# Mutating an antibody Fv against a Euzebya CoA-binding protein

The target is a CoA-binding domain-containing protein from Euzebya.

Target sequence: MAVVGCSTSPMKAAHRIPLMLQQMGYDVRPVHPTATEILGVPAVPTLADLDIVPDLVVVFRPSAEAADVTRQAIWVGAAAVWLQLGITSMEAARLAADAGIDYVEDRCSGVDARSFGIDKRSVA

Starting Fv, with heavy (H:) and light (L:) chains each numbered sequentially: VH: QVQLVQSGAEVKKPGASVKVSCKGSGYTFSESSIHWVRQAPGQRLEWIGEIDIYEDMRFYNQKFKGRVTLTVDISASTAYMELSSLRSEDTAVYYCARNGEEDGEPIPADVWGQGTLVTVSS VL: DVVMTQSPLSLPVTPGEPASISCRSSQSLVDSDGDSVLNWYLQKPGQSPQLLIYGASNRASGVPDRFSGSGSGTDFTLKISRVEAEDVGVYYCMQYSQAPLTFGQGTKVEIK

The two are predicted to dock like this:
């Protein structure tokens, strides 16, 4: 999975939730405009810079940016977009529906992964 | 007022366990974190770990991993730290501290409990 | 682990005079958002620590404006513009750039 807006700050949800997912065994790929490493793995500036097509794009960006991140996720061929808790966008939801990809908003991916045992392959 | 009230002093023998409680009030307990920090006599402060109550995550200083368990009872607004296999060098004052917040950003350990003296002696 | 080094370790002061405490980290404390993730605490005699400064330079609520924090990267300073008798105690810096969170050795400020 790709995590857009991943943070190096250990006190932030944008660090803690990706760390939780990594500890559960998910392949976490951080996307950050300037950081070169997050969570002990390489970070890339954009989704397009990934050397793989991410099955899931998890978004830790403000709601106003969610549509642009969703467009980028669709462009690179992602199967699903997940806006973290507190992040919603009617435009992102519409873009995902029009592109026929799975879409979740306003939910914590770490809590849902723990509670429901999200299959790494099924998120793809 | 934001307040953290800890359980009273404990005297333990080597090999025993101790469980320290930390009750929070004056803020939304379930939306914050509790850090645990200790201070041995004449020593610097030492971070033990954190329980992120909102995210339901636990972070441990590797020095203590395997001996420390952090738990919470949200309905009682109380966090607990249990330290097992006690040694004389575990004699310290144990503090809990919560996260504050400014502009959506956490401020670690902005308010501290009064401390709990744990004495480990034979 | 990030090592935090304070100087001086003992600082006798005369009331009304300025005081300055240095804190150096073994690694940069600038996070991916550009924030310097360092707090300053005062532990008065017989009390628990209290927050003075967060994020290197922001005064905590209720902290007098004679306290100021500065610095970025690896070098940080806490200044007291005019020391008062109530300012005695041990001052600690703490980093939260990475786990484990770590503290400096402490600087004991006392009236001479």
């Amino acid at each position: 999975m790709a995590v857009v807006g991943c943070s190096t700050s250990p006190m932030k949800a944008a660090h803690r939730i990706p760390l939780m997912l990594q500890q559960m065994g998910y392949d976490v790929r951080p996307v950050h405009p300037t950081a070169t490493e997050i969570l002990g793995v390489p970070a890339v500036p954009t989704l397009a810079d990934l050397d793989i097509v991410p099955d899931l794009v998890v978004v830790f960006r403000p709601s106003a940016e969610a549509a642009d991140v969703t467009r980028q996720a669709i462009w690179v061929g992602a199967a699903a977009v997940w806006l973290q808790l507190g992040i919603t966008s009617m435009e992102a939801a519409r873009l995902a529906a029009d592109a026929g990809i799975d879409y979740v908003e306003d939910r914590c991916s770490g809590v849902d992964a723990r509670s429901f045992g999200i299959d790494k392959r099924s998120v793809a | 007022q934001v307040q953290l009230v800890q359980s009273g002093a404990e005297v333990k023998k080597p090999g025993a366990s101790v469980k320290v409680s930390c009750k929070g009030s004056g803020y939304t307990f379930s939306e914050s974190s509790i850090h645990w920090v200790r201070q041995a006599p004449g020593q610097r402060l030492e971070w033990i770990g954190e329980i992120d109550i909102y995210e339901d995550m636990r972070f441990y200083n590797q020095k203590f991993k395997g001996r420390v368990t952090l738990t919470v009872d949200i309905s009682a607004s109380t966090a607990y730290m249990e330290l097992s296999s006690l040694r004389s060098e575990d004699t310290a004052v144990y503090y809990c501290a919560r996260n504050g917040e400014e502009d959506g950003e956490p401020i670690p350990a902005d308010v501290w409990g009064q401390g709990t003296l744990v004495t480990v002696s034979s | 682990d990030v090592v935090m080094t304070q100087s001086p370790l003992s600082l006798p002061v005369t009331p009304g005079e300025p005081a300055s405490i240095s804190c150096r980290s073994s690694q940069s404390l600038v996070d991916s958002d550009g924030d310097s993730v360092l707090n300053w605490y005062l532990q008065k005699p017989g009390q628990s620590p209290q927050l003075l400064i967060y994020g290197a330079s922001n005064r905590a609520s209720g902290v007098p404006d004679r306290f100021s924090g500065s610095g970025s990267g690896t070098d940080f300073t806490l200044k007291i513009s005019r020391v008062e008798a109530e300012d005695v105690g041990v001052y600690y810096c703490m980093q939260y750039s990475q786990a484990p969170l770590t503290f400096g050795q402490g600087t004991k400020v006392e009236i001479k």

All structures and binding outcomes here are predictions drawn from modelled interfaces, not measurements.

## Round 1: H:Asp52→Gln

Applied to the starting design, H:Asp52→Gln is predicted to be detrimental to binding. The aspartate, in CDR-H2, forms a salt bridge with target Arg16. With glutamine, the binder cannot be placed reliably on the target, so the new contacts are unknown, though losing the negative charge is a plausible cause. The starting design remains the incumbent, the best variant so far.

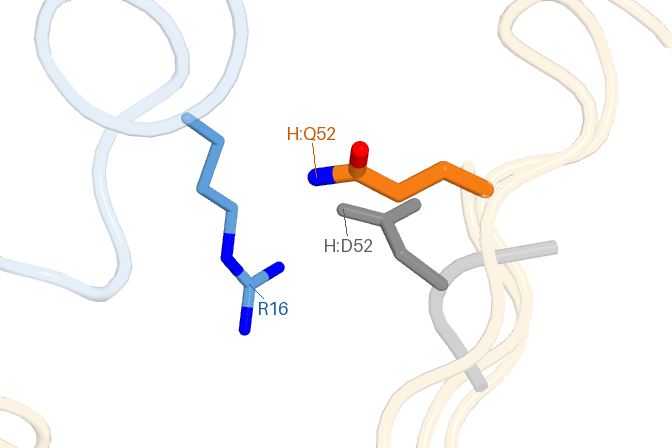
H:Asp52→Gln beside target Arg16, with the old side chain in gray, the new one in orange and the target residue in blue. The close-ups each come from a single predicted structure, whose polar contacts are dashed; the text counts only contacts that most of the models share.

## Round 2: L:Val37→Glu

Variant L:Val37→Glu behaves in the model as an improved binder. Valine at this CDR-L1 position has no consistent contact with the target, whereas glutamate hydrogen-bonds to target Ser9. The longer, polar side chain appears to reach a partner that valine cannot use, outweighing the loss of a backbone hydrogen bond between L:Ser32 and target His32. The mutation is carried forward.

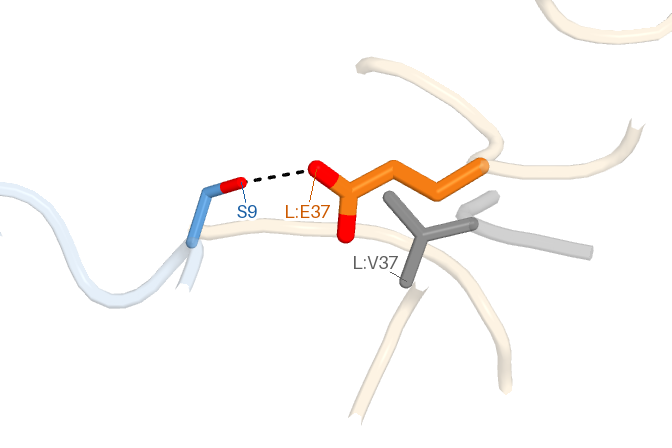
L:Val37→Glu, shown with target Ser9.

## Round 3: H:Tyr54→Gly and H:Phe59→Tyr

With H:Tyr54→Gly and H:Phe59→Tyr together, the predicted interaction is undermined. In the incumbent's CDR-H2, H:Tyr54 rests against target Leu85 and H:Phe59 against target Arg16. The variant yields no dependable bound structure. Glycine removes a ring and loosens the backbone, while tyrosine adds a hydroxyl, but this round cannot separate their effects. Neither is kept.

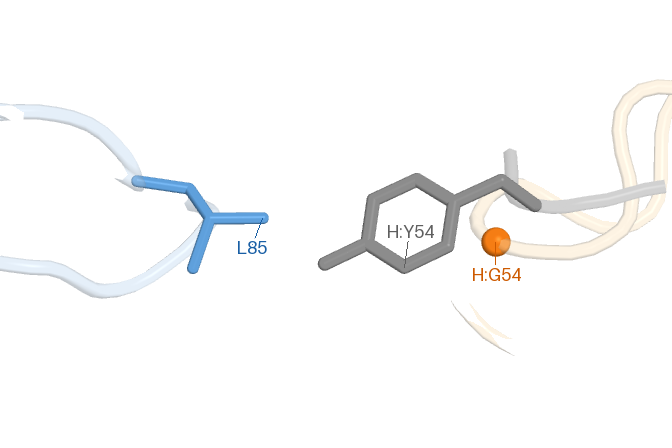
H:Tyr54→Gly, shown with target Leu85.

## Round 4: H:Pro108→Asn

Variant H:Pro108→Asn shows a computed loss in affinity. The proline, in CDR-H3, lies against target Met11, which asparagine only grazes. H:Pro106 also loses target Met11, and H:Met57 loses target Arg16. Gains elsewhere, including H:Tyr54 against target Cys108 and Val111, do not compensate. The rigid, nonpolar proline probably both suits the methionine and shapes the loop, and it stays.

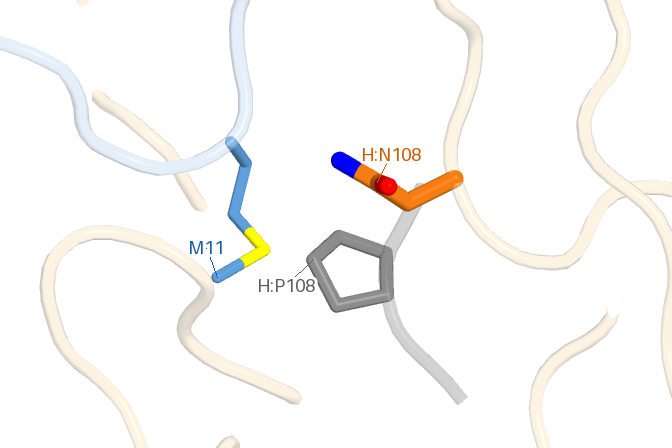
H:Pro108→Asn, shown with target Met11.

## Round 5: H:Phe59→Tyr

Carrying H:Phe59→Tyr alone, the Fv is expected to bind more weakly than the incumbent. Phenylalanine contacts target Arg16, but the tyrosine variant has no trustworthy placement, so contacts cannot explain the loss. This mutation could suffice to account for round 3, leaving the effect of H:Tyr54→Gly unresolved. The incumbent stands.

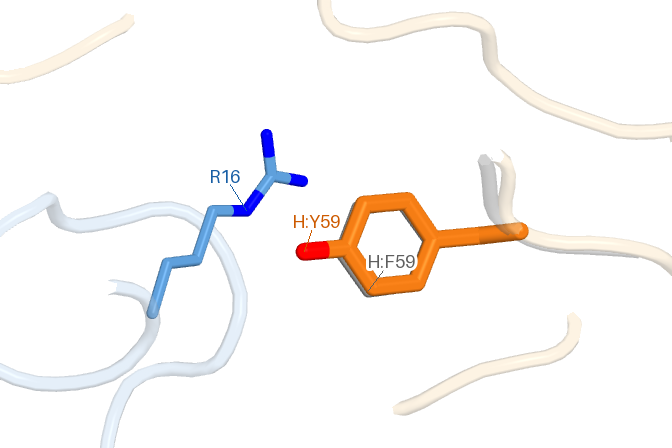
H:Phe59→Tyr near target Arg16, with the variant laid onto the earlier design's pose.

## Round 6: L:Ala99→Phe

Applied to the incumbent, L:Ala99→Phe is predicted to benefit binding. The small CDR-L3 alanine makes no lasting contact, while phenylalanine settles against target Pro10 and Met11. Both loop residues are nonpolar, so the gain probably comes from covering hydrophobic surface beyond alanine's reach. The mutation joins L:Glu37 in the incumbent.

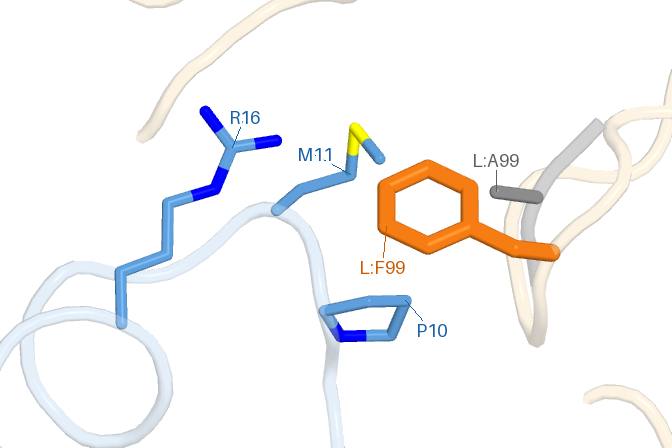
L:Ala99→Phe, shown with target Pro10, Met11 and Arg16.

## Round 7: L:Asp31→Arg

Variant L:Asp31→Arg is modelled as a compromised binder. In the incumbent, this CDR-L1 aspartate touches target Ser9 and forms a salt bridge with target Lys12. Arginine instead lies against that lysine, suggesting repulsion between the positive charges. L:Ser32 also loses backbone hydrogen bonding with target Thr8, while H:Glu105 trades its packing against target Lys12 for a salt bridge. The aspartate is retained.

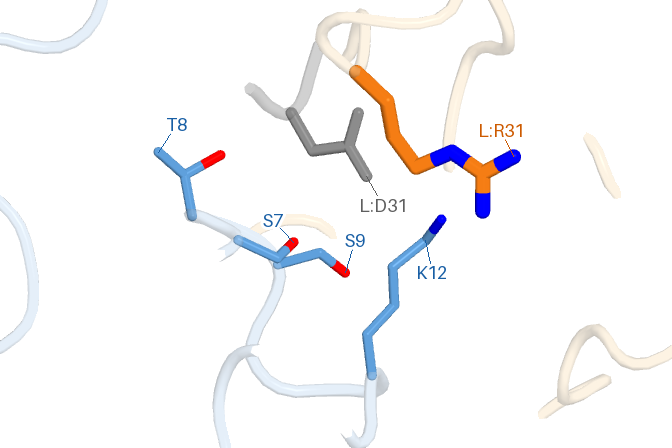
L:Asp31→Arg among target Ser7, Thr8, Ser9 and Lys12.

## Round 8: H:Phe59→Tyr with L:Phe99 present

When H:Phe59→Tyr is made in the current incumbent, the predicted interaction is essentially undisturbed. Tyrosine meets target Arg16 as phenylalanine does, although H:Met57 loses contact with that arginine. The background differs from round 5 only by L:Phe99, whose added packing may steady the complex enough to tolerate the hydroxyl. The mutation is not adopted.

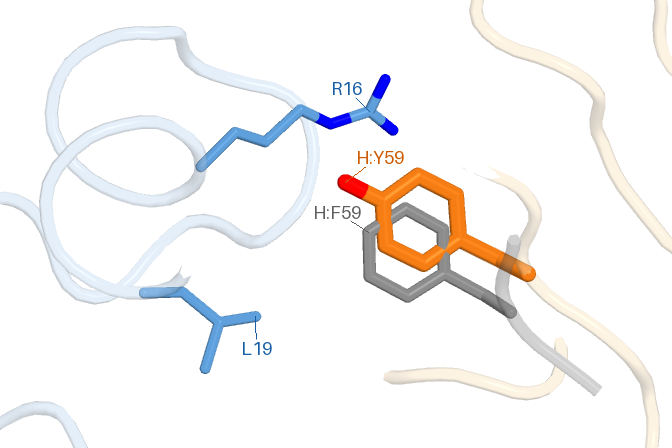
H:Phe59→Tyr, shown with target Arg16 and Leu19.

## Round 9: L:Asp31→Leu

Variant L:Asp31→Leu shows no clear change in computed affinity. Leucine gives up the salt bridge and only brushes target Thr8, Ser9 and Lys12. As in round 7, H:Glu105 gains a salt bridge to the lysine and L:Ser32 loses hydrogen bonds to the threonine. The comparison suggests that arginine's penalty comes from its own charge or bulk more than from removing aspartate. The incumbent is unchanged.

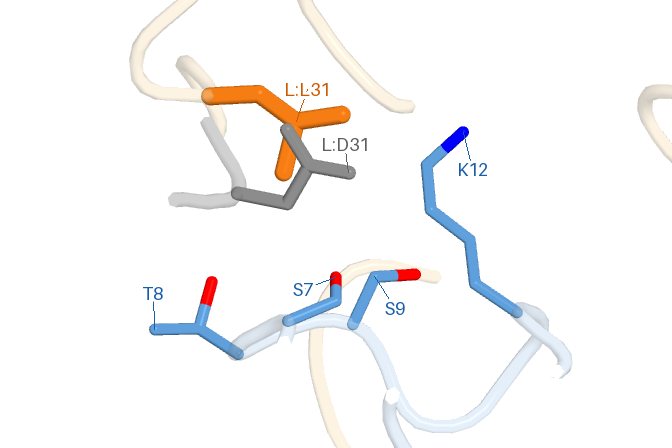
L:Asp31→Leu among target Ser7, Thr8, Ser9 and Lys12.

## Round 10: H:Met57→Gln and L:Asp33→Trp

Carrying H:Met57→Gln and L:Asp33→Trp, the Fv is predicted to be a weaker binder than the incumbent. In CDR-H2, glutamine keeps methionine's contact with target Met20 but loses target Arg16. In CDR-L1, tryptophan exchanges a salt bridge to target Lys12 for packing against target Gly5, His32, Pro33 and Arg61.

Elsewhere, H:Tyr54 and H:Glu105 gain contacts, while H:Pro106 parts from target Met11. The added surface apparently fails to repay the lost charge pairing or nonpolar packing, though neither mutation can be blamed individually. Both are dropped.

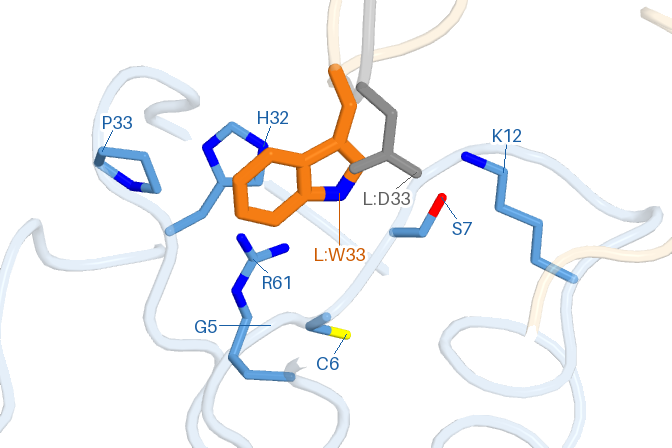
L:Asp33→Trp with nearby target residues, including Gly5, Lys12, His32, Pro33 and Arg61.

## Round 11: L:Leu101→Met

Applied to this binder, L:Leu101→Met is predicted to be neutral. Both side chains make only glancing contact with target Met11 from CDR-L3. Swapping similarly sized nonpolar residues at so marginal a contact probably changes little, and leucine stays.

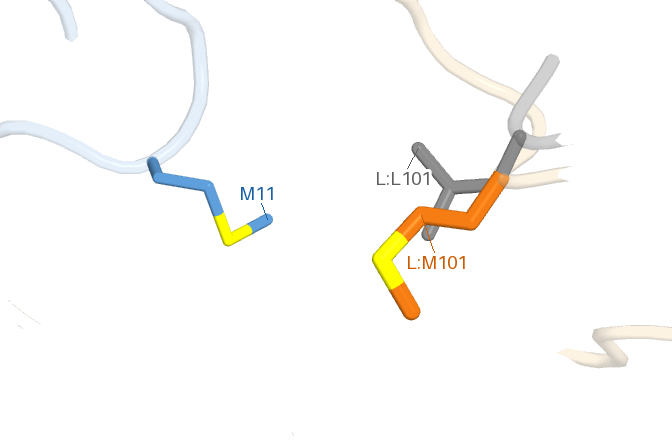
L:Leu101→Met, shown with target Met11.

## Round 12: H:Glu55→Leu and L:Ser97→Ala

The variant with H:Glu55→Leu and L:Ser97→Ala behaves in the model as an improved binder. The CDR-H2 glutamate contacts target Ile17. Leucine extends that contact across Arg16, Ile17 and Met20 of the target helix and preserves the backbone hydrogen bond to target Arg114. Neighbouring H:Tyr54 gains contact with target Val111.

In CDR-L3, serine skims target Thr8 and Pro10, and alanine skims only the proline. Leucine's fit to a largely nonpolar patch is a plausible explanation, but the mutations arrive together, so the gain belongs to the pair. Both enter the incumbent.

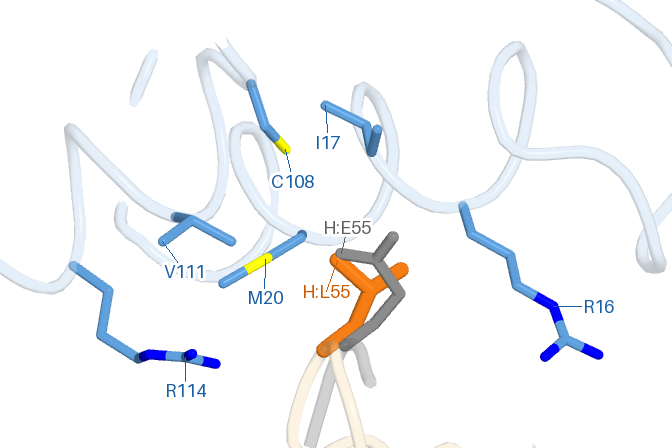
H:Glu55→Leu among target Arg16, Ile17, Met20, Cys108, Val111 and Arg114.

## Round 13: H:Leu55→Asp

Owing to H:Leu55→Asp, the modelled interaction is undermined. Aspartate keeps the contact with target Met20 and the backbone hydrogen bond to target Arg114, but loses target Arg16 and Ile17. It forms no salt bridge with either arginine. Together with round 12, this suggests that the site rewards hydrophobic coverage over negative charge. Leucine is retained.

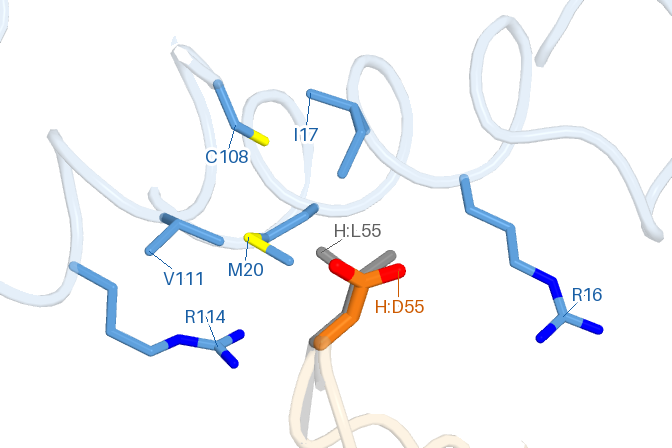
H:Leu55→Asp among target Arg16, Ile17, Met20, Cys108, Val111 and Arg114.

## Round 14: L:Phe99→Leu

Variant L:Phe99→Leu shows about the same predicted affinity as the incumbent. Leucine still sits against target Pro10 but no longer against target Met11. Read alongside round 6, this implies that covering the proline with something larger than alanine matters more than having an aromatic ring. Phenylalanine remains in place.

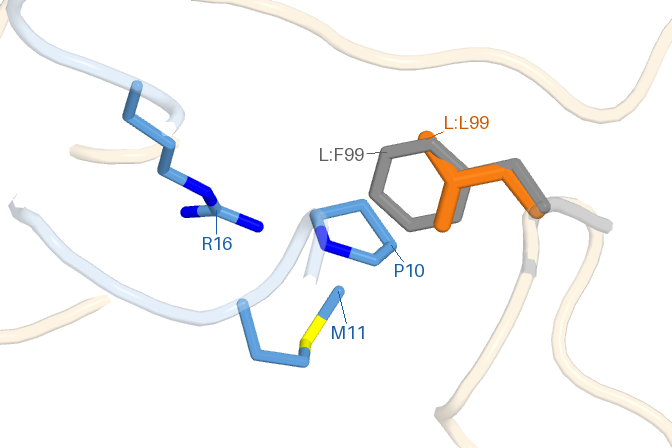
L:Phe99→Leu, shown with target Pro10, Met11 and Arg16.

## Round 15: H:Ser33→Arg and H:Asp52→Phe

Carrying H:Ser33→Arg and H:Asp52→Phe, the Fv is expected to bind far more weakly than the incumbent. The CDR-H1 serine scarcely reaches target Arg16. Arginine in its place contacts target Met11 and hydrogen-bonds to its backbone, but brings a positive charge close to target Arg16. Phenylalanine meanwhile replaces a salt bridge to that residue with simple packing. H:Leu55 also loses target Arg16, and H:Met57 loses target Leu19.

Removing an acid and adding a base beside the same target arginine probably explains the large loss. This agrees with round 1, although each mutation's share is unknown. Neither is kept.

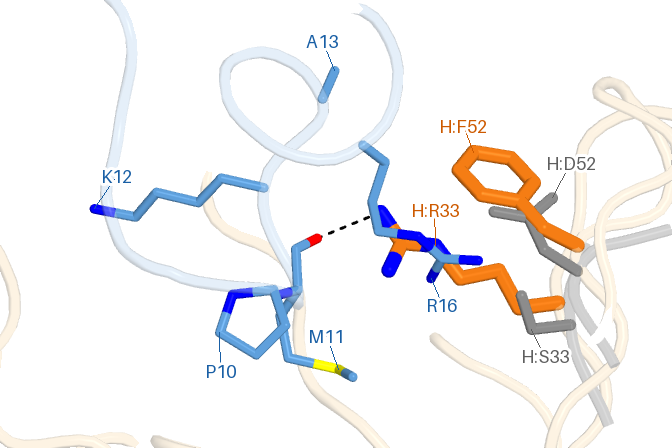
H:Ser33→Arg and H:Asp52→Phe among target Pro10, Met11, Lys12, Ala13 and Arg16.

## Round 16: L:Tyr96→Thr

Applied to the incumbent, L:Tyr96→Thr is predicted to be neutral for binding. Threonine preserves this CDR-L3 position's contact with target Met11. H:His35 and L:Leu101 now also press against the methionine, while L:Phe99 loses it. The neighbours seem able to compensate for a smaller side chain. The incumbent keeps tyrosine.

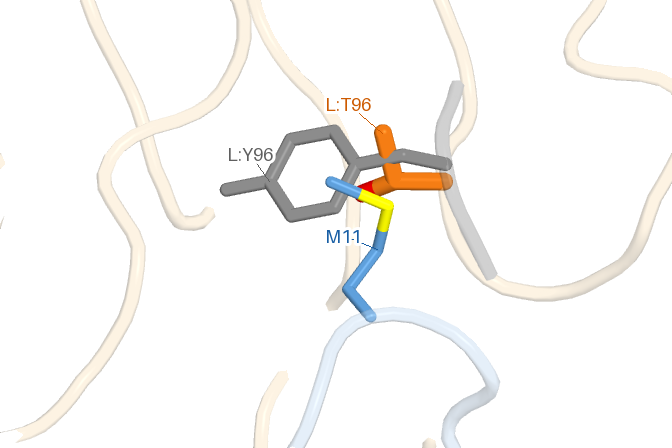
L:Tyr96→Thr, shown with target Met11.

## Round 17: H:Asn99→Phe

Variant H:Asn99→Phe is modelled as roughly equivalent to the incumbent. The CDR-H3 asparagine makes only faint contact with target Met11, whereas phenylalanine lies against target Met11 and Arg16. The contacts do not explain why this added packing brings no benefit. The mutation is not carried forward.

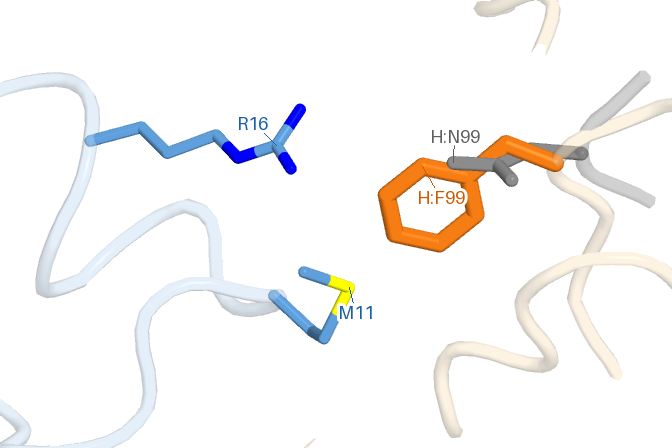
H:Asn99→Phe, shown with target Met11 and Arg16.

## The final design

The best design overall is the round 12 variant, carrying L:Val37→Glu, L:Ala99→Phe, H:Glu55→Leu and L:Ser97→Ala. It ranks far above the start in predicted binding, and its interface is modelled with moderate confidence.

Final sequence: VH: QVQLVQSGAEVKKPGASVKVSCKGSGYTFSESSIHWVRQAPGQRLEWIGEIDIYLDMRFYNQKFKGRVTLTVDISASTAYMELSSLRSEDTAVYYCARNGEEDGEPIPADVWGQGTLVTVSS VL: DVVMTQSPLSLPVTPGEPASISCRSSQSLVDSDGDSELNWYLQKPGQSPQLLIYGASNRASGVPDRFSGSGSGTDFTLKISRVEAEDVGVYYCMQYAQFPLTFGQGTKVEIK

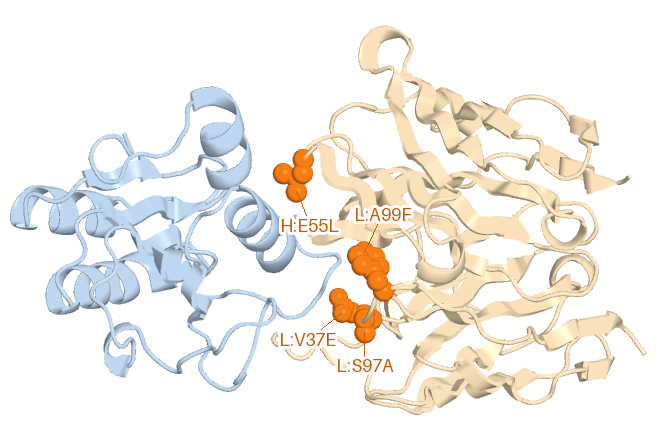
The whole final complex, with the target in pale blue, the binder in pale orange and side chains that differ from the start as orange spheres.

## What this target wants from a binder

The predictions favor acidic partners for target Arg16 and Lys12. H:Glu50 and H:Asp52 pair with the arginine, and both variants lacking H:Asp52 fare worse. L:Asp31, L:Asp33 and L:Asp35 surround the lysine, although leucine can replace L:Asp31. On the same target loop, L:Glu37 supplies a hydrogen bond to Ser9, and L:Ser32 bonds to target Thr8.

They also favor hydrophobic side chains on the nonpolar patches. H:Leu55 and H:Met57 cover the target helix around Ile17 and Met20, while H:Phe59 flanks target Arg16. H:Pro106, H:Pro108, L:Tyr96 and L:Phe99 cover the patch formed by target Pro10 and Met11. There, leucine can stand in for L:Phe99, or threonine for L:Tyr96.

The predictions argue against positive charge beside target Lys12 or Arg16, an acid in place of H:Leu55, and asparagine in place of H:Pro108. H:Phe59→Tyr is tolerated in one background but helps in neither. Extra bulk is no guarantee of a predicted gain, particularly where it displaces a salt bridge.